The target was a zinc ribbon domain-containing protein from Flavobacteriaceae, and the sequence used may represent a single domain of it. The site was a largely helical surface, with adjoining loops, that mixed aromatic and aliphatic side chains with polar and charged ones.

Target sequence: MKELYPELIDYIFQYFWKYYSETERKAIDHNFGAVKFGKYPDNTHPKIDEVKKRFLTTDNEVLKLLENGYSEFIKNTAIRIFNEHGNELELNLCPKCEKIARTPKAKQCRFCGNDWH

Starting nanobody (VHH) sequence: EVQLVESGGGLVQPGGSLTLSCAASGSDLSFNPMAWYRQAPGKKRELVAGITFHHRTDYMDSVKGRFTISRDNAKNSVYLQMNSLRAEDTAVYYCAAVDDRPPGDLYWGQGTLVTVSS

Here is the predicted structure of the unmutated complex.
Amino acid sequence: MKELYPELIDYIFQYFWKYYSETERKAIDHNFGAVKFGKYPDNTHPKIDEVKKRFLTTDNEVLKLLENGYSEFIKNTAIRIFNEHGNELELNLCPKCEKIARTPKAKQCRFCGNDWH
Amino acid sequence: EVQLVESGGGLVQPGGSLTLSCAASGSDLSFNPMAWYRQAPGKKRELVAGITFHHRTDYMDSVKGRFTISRDNAKNSVYLQMNSLRAEDTAVYYCAAVDDRPPGDLYWGQGTLVTVSS
Repeated sequence: MKELYPELIDYIFQYFWKYYSETERKAIDHNFGAVKFGKYPDNTHPKIDEVKKRFLTTDNEVLKLLENGYSEFIKNTAIRIFNEHGNELELNLCPKCEKIARTPKAKQCRFCGNDWH
Repeated sequence: EVQLVESGGGLVQPGGSLTLSCAASGSDLSFNPMAWYRQAPGKKRELVAGITFHHRTDYMDSVKGRFTISRDNAKNSVYLQMNSLRAEDTAVYYCAAVDDRPPGDLYWGQGTLVTVSS
């Protein structure tokens, strides 16, 4: 297996969160903060501003990871994990076509239909 | 293009329960966190609950213990179970997700009305 395809990218991002870097975890937290506090202006209330600081960052290294969008961040994170930890990843690959299953516990291939229950 | 569609609102008595649903469409939101907001007449829209793709949740204090946010990643849907409803929970409830691109504005659904009244 040599190339990252969309389904493998999604699988790696979804199931190998233990390999996220600290900066990547902060980017995820920042994105979660944006959905929670995106409509509150800064300095509206000290308690709200304090909660915002817990999730939203001003760290430029974190914000750089997100500069091209969250979808690109997901892809780049999965690629980094694969490049650095690829031989350590327990990937649920179809025994017939070697493409990634939908989940770590799936017993049927979404690409070729092979069943390995 | 992203669309968020809420359902499940209605009229309920105090102490009652409702389940709200939000279906998201658009590949750019597959792994994004999602949230429920609400807006009562004449008031600012306020966060109710948020959830990440990995099922980490956060709630505003006034709904903790009564409301539960959950998501079905296969259906790209988010739910809000509302128990022990009170008159002050009356509002239009909106599903929200973060825009994939900076500046990170929110996508909103059309909203679903919840009325808690005797």

All structures and changes in binding were computed, and none was measured. Residues are numbered sequentially along each chain, without an antibody numbering scheme. Every change was made in the binder, on the running best, which was initially the starting design.

In round 1, the variant with H54L in CDR2 and P102L in CDR3 was predicted to bind less avidly than the running best. Leucines replaced a polar ring and a backbone-restraining proline. Neither design could be placed reliably on the target, so contacts offered no explanation.

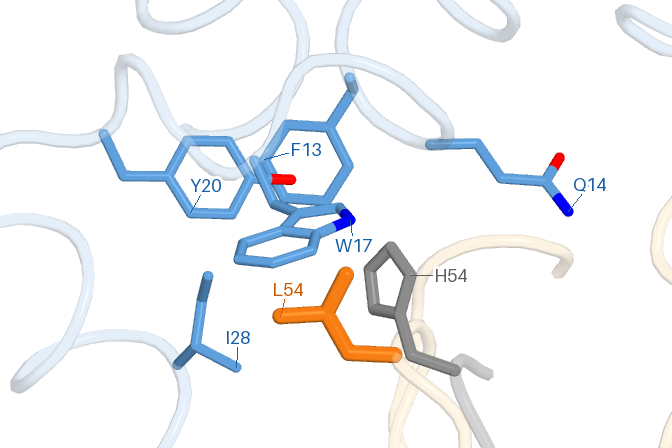
H54L is shown with target F13, Q14, W17, Y20 and I28, with the old side chain gray, the new one orange and target residues blue. Each close-up shows one of several predicted models, with close polar atoms joined by dashes; some don't hold up in repeat predictions, and the text doesn't count them.

Round 2 set F53L and R56I against the running best, and predicted binding favored the running best. CDR2 gave up an aromatic ring and a positive charge for two aliphatic side chains. The binding geometry remained uncertain, and the two effects could not be separated.

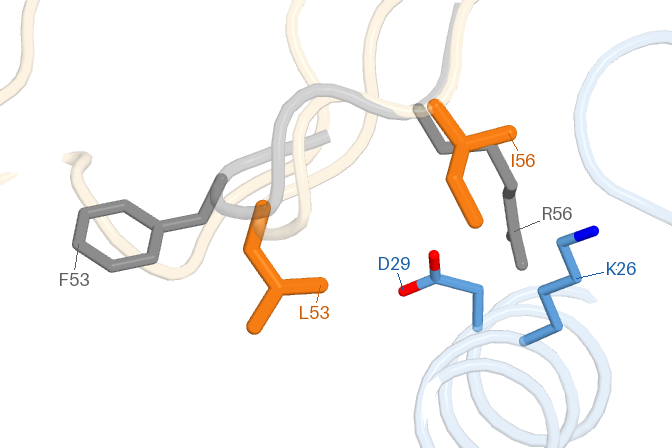
R56I and F53L are shown with target K26 and D29, with the old binder superposed on the new pose.

Carrying F53H in round 3, the binder was expected to attach less firmly. Histidine kept a ring at this CDR2 position but made it smaller and more polar. No dependable model showed what either ring touched.

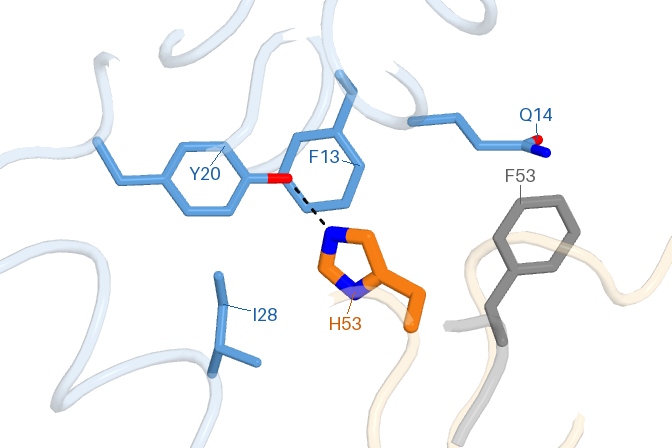
F53H is shown with target F13, Q14, Y20 and I28.

In round 4, the H54G and D58G variant was predicted to bind less avidly than the running best. Two glycines may have loosened CDR2, although no reliable pose was available to support that inference. The starting design was retained.

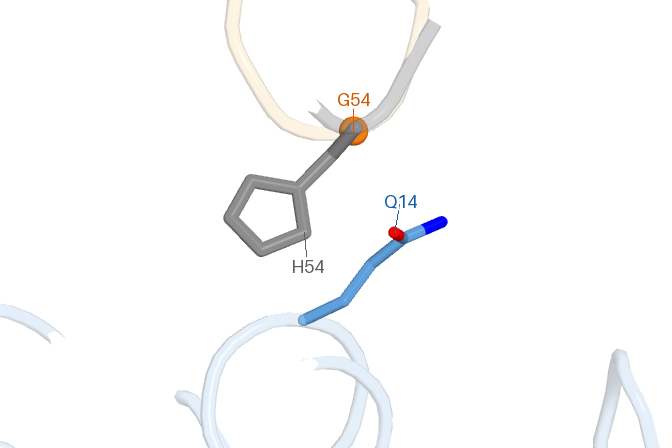
H54G is shown with target Q14, with the old binder superposed on the new pose.

Round 5 compared D99R with the running best, and the predicted advantage in binding went to the variant. The complex could now be modelled with confidence, yet R99 in CDR3 made no consistent contact with the target. The charge reversal may have acted indirectly, through loop conformation or overall electrostatics. D99R was carried forward.

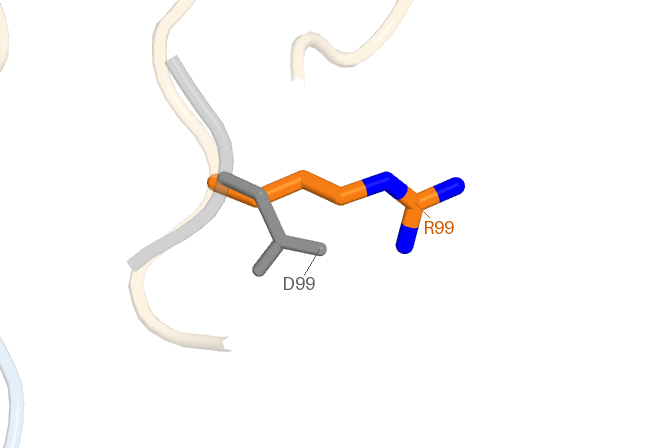
D99R is shown with no target residue near enough to be drawn.

With R101V in round 6, the binder was expected to attach far less firmly. R101 in CDR3 had rested against target N68 and hydrogen-bonded to its backbone. Valine has neither the reach nor the side-chain donors of arginine, which may explain why the variant had no well-defined pose.

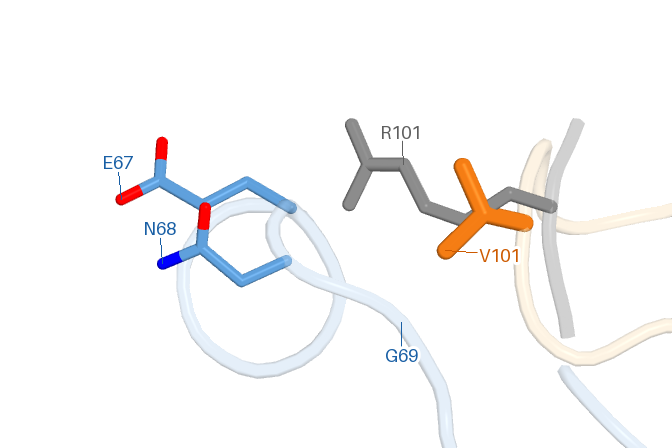
R101V is shown with target E67, N68 and G69.

In round 7, the G104A variant was predicted to bind less avidly than the running best. G104 in CDR3 had grazed target A34, G38 and K39, whereas alanine grazed only A34. Elsewhere, binder F31 lost its packing against target F13 and Q14. That loss may have outweighed new contacts from binder N32 to target Y70 and from binder F53 and H54 to target Q14, as well as the separation of binder D28 from the like-charged target D10.

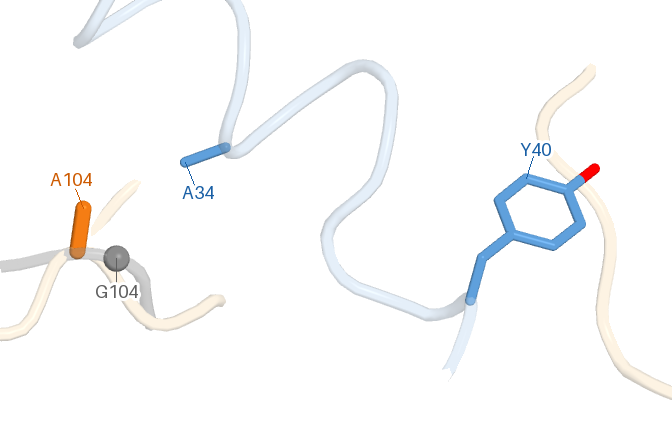
G104A is shown with target A34 and Y40.

Round 8 set P33S and L106F against the running best, which held a large advantage in predicted binding. P33 in CDR1 had lain against target N31, F32 and V35, and L106 in CDR3 against target V35 and G38. The variant could not be placed reliably. A polar serine or a bulkier phenylalanine could each have disturbed the nonpolar packing around target V35.

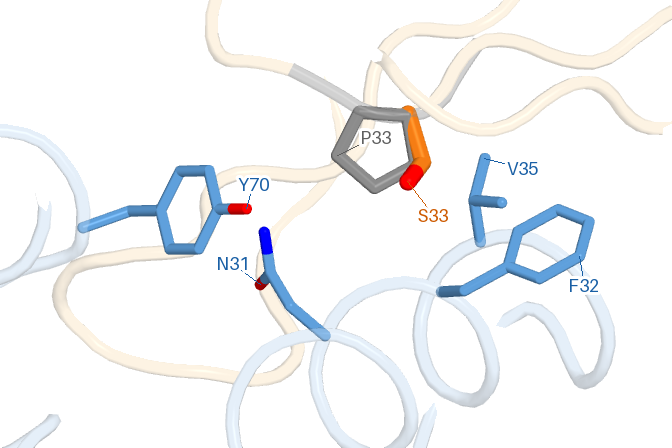
P33S is shown with target N31, F32, V35 and Y70, with the variant superposed on the earlier pose.

Carrying L106Y in round 9, the binder was expected to attach far less firmly. Replacing this leucine was alone enough to leave the pose undefined. Its place against target V35 and G38 probably had too little room for an aromatic ring, a reading consistent with the preceding round.

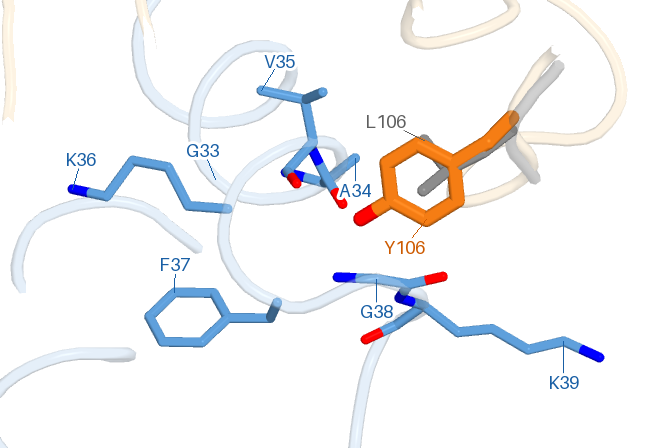
L106Y is shown with target G33 through K39, with the variant superposed on the earlier pose.

In round 10, the R101G variant was predicted to bind much less avidly than the running best. Glycine removed the side chain that had met target N68, and no dependable pose remained. Together with the valine result, this suggested a role for the length or charge of arginine.

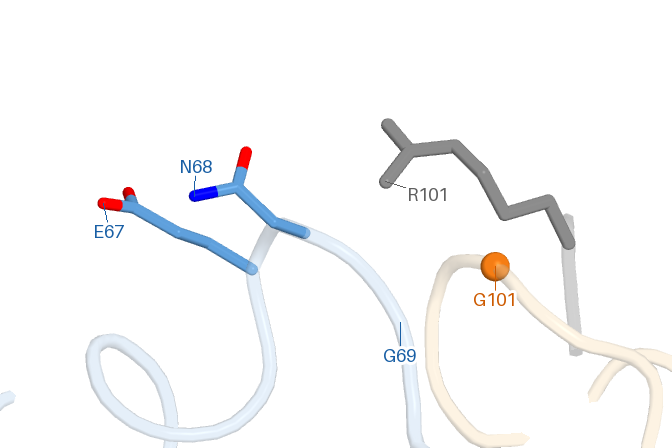
R101G is shown with target E67, N68 and G69.

Round 11 compared D58E and L106Q with the running best, and predicted binding strongly favored the running best. D58 in CDR2 had packed against target K36 and formed a salt bridge with it. Glutamate held the same charge farther out, while glutamine put a polar amide where leucine had met target V35 and G38. Either change might account for the variant's uncertain placement.

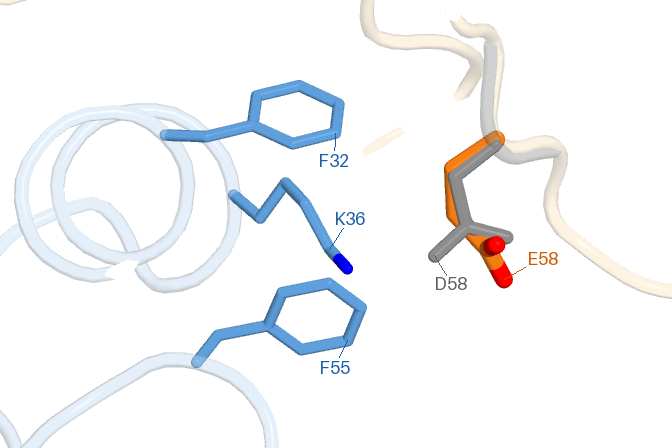
D58E is shown with target F32, K36 and F55, with the variant superposed on the earlier pose.

With D100L and G104M in round 12, the binder was expected to attach far less firmly. D100 in CDR3 had lain against target G69 and hydrogen-bonded to the backbone of target Y70 and S71 and to the S71 side chain. A leucine side chain cannot make those bonds, and methionine added bulk where glycine had only brushed the target. The pose became unreliable, plausibly through loss of the hydrogen bonds, although neither change was tested alone.

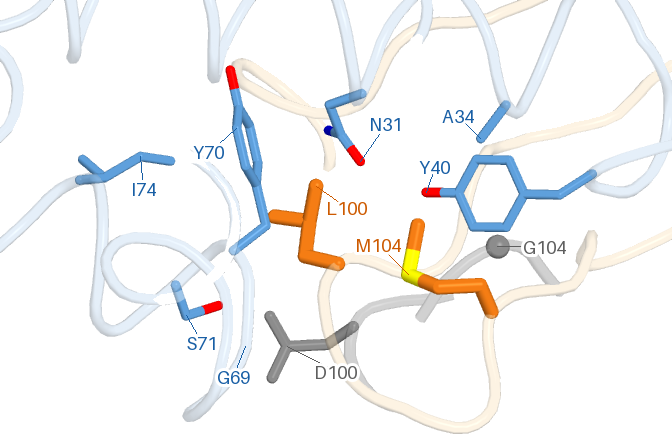
D100L and G104M are shown with target residues including A34, G69, Y70 and S71, with the variant superposed on the earlier pose.

In round 13, the S30R variant was predicted to bind more avidly than the running best. S30 in CDR1 had no persistent partner, whereas arginine formed a salt bridge with target D10. Binder F53 also gained contact with target Q14. The long, positive side chain appeared to exploit an acidic group that serine had left unengaged, and S30R was carried forward alongside D99R.

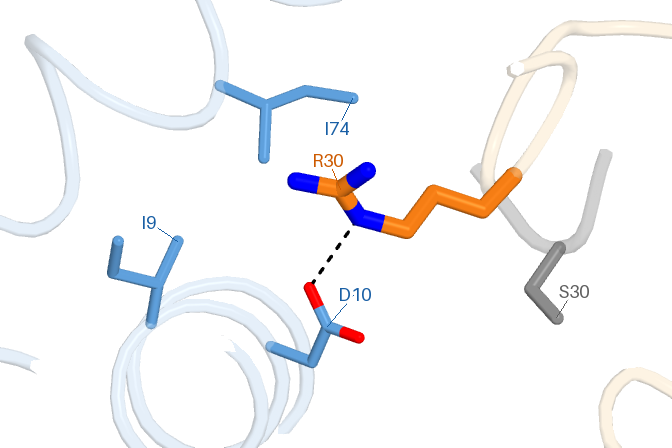
S30R is shown with target I9, D10 and I74.

Round 14 set V98I against the running best, and predicted binding was a tie. V98 in CDR3 had contacted target N31 and V35, and the larger isoleucine met target A34 instead, apparently an even exchange. Binder R101 also lost its hydrogen bond to target N68, suggesting that this bond alone did not explain the earlier sensitivity of that position. Valine was retained.

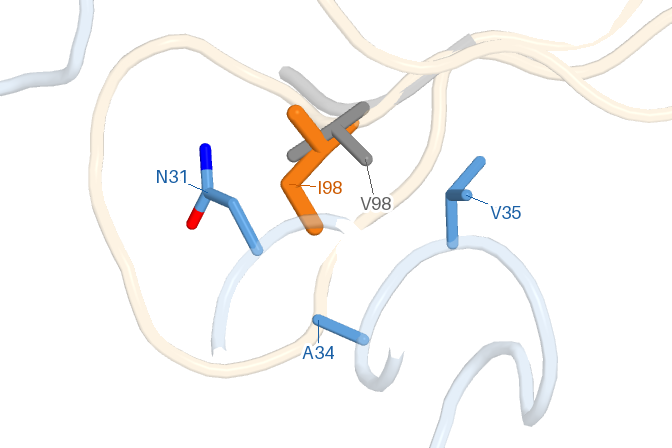
V98I is shown with target N31, A34 and V35.

Carrying F53H and G104A in round 15, the binder was expected to attach more firmly. F53 had packed against target F13 and Q14, whereas histidine packed against target F13 and Y20 and hydrogen-bonded to Y20, a bond unavailable to a phenyl ring. A104 kept a glancing contact with target A34 but not with G38. Binder N73 gained packing and a hydrogen bond with target Q14, and binder D100 gained packing against target Y70, while contacts from binder P33 to target V35 and from binder H54 to target Y20 disappeared.

Each change had been unfavorable alone in an earlier design, so the benefit seemed to depend on their pairing or on the changes accumulated since. Both were carried forward.

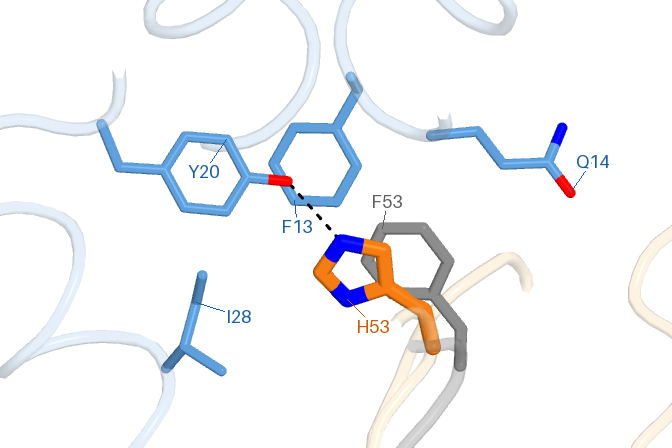
F53H is shown with target F13, Q14, Y20 and I28.

In round 16, the A35Y and H53F variant was predicted to bind far less avidly than the running best. Tyrosine replaced a small CDR1 side chain lying against target V35, phenylalanine removed the hydrogen-bonding partner of target Y20, and the pose became uncertain. Because F53 had been compatible with a defined pose before, crowding by tyrosine was the likelier cause, though it was not isolated.

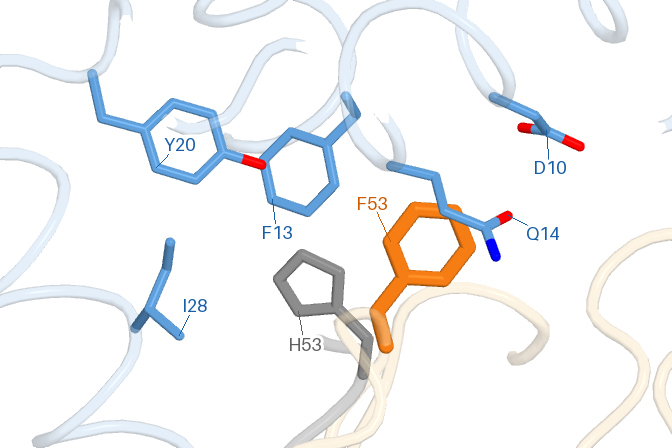
H53F is shown with target D10, F13, Q14, Y20 and I28.

Round 17 compared H54L and P102Q with the running best, and the predicted advantage in binding went to the variant. Leucine, like histidine, lay against target W17 and may have suited its nonpolar face better. P102 had skimmed target L66, E67 and G69, whereas glutamine had no lasting contact. Binder N73 lost its hydrogen bond to target Q14, and binder D100 its packing against target Y70, so the contacts did not clearly explain the gain. H54L had also been part of an unfavorable pair in round 1, and neither change could be credited alone. Both were kept.

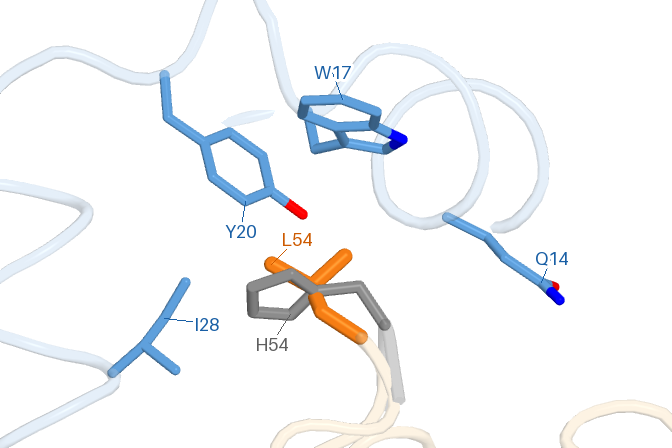
H54L is shown with target Q14, W17, Y20 and I28.

This variant was the best overall, combining S30R, F53H, H54L, D99R, P102Q and G104A. It was predicted to bind far better than the starting design, and its interface was modelled with confidence.

Final sequence: EVQLVESGGGLVQPGGSLTLSCAASGSDLRFNPMAWYRQAPGKKRELVAGITHLHRTDYMDSVKGRFTISRDNAKNSVYLQMNSLRAEDTAVYYCAAVRDRQPADLYWGQGTLVTVSS

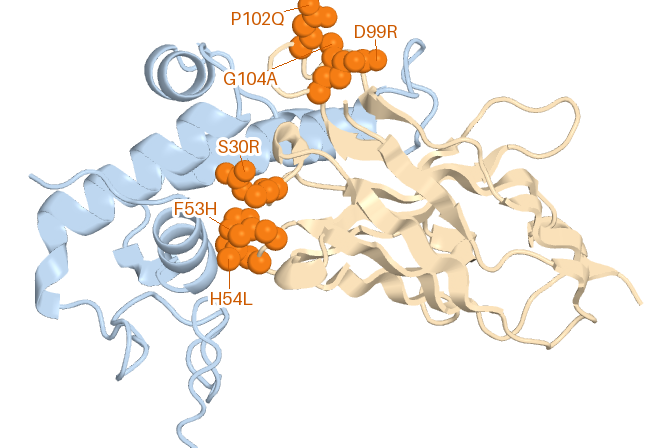
The whole final complex is shown with the target pale blue, the binder pale orange and the side chains that differ from the start as orange spheres.

The predictions favored a binder with compact nonpolar side chains over the target helix bearing N31, F32, A34 and V35, supplied here by P33, A35, V98 and L106. Target aromatics were met by nonpolar or ring-bearing partners: binder F31 against F13, binder L54 against W17, and binder H53 against F13 and Y20, although histidine was favored only in the later combination. Complementary charges paired binder R30, R56 and D58 with target D10, D29 and K36, respectively. Hydrogen bonds tied binder D100 to target Y70 and S71, and binder framework Y37 to the backbone of target V35 and K36.

Arginine was also favored at binder positions 99 and 101, although neither made a steady contact in the final model. The predictions argued most directly against shortening binder R101 or placing an aromatic ring at position 106. With the weaker evidence of paired changes, they also argued against bulk at binder position 35, polar side chains at 33 and 106, and replacement of the aspartates at 58 and 100.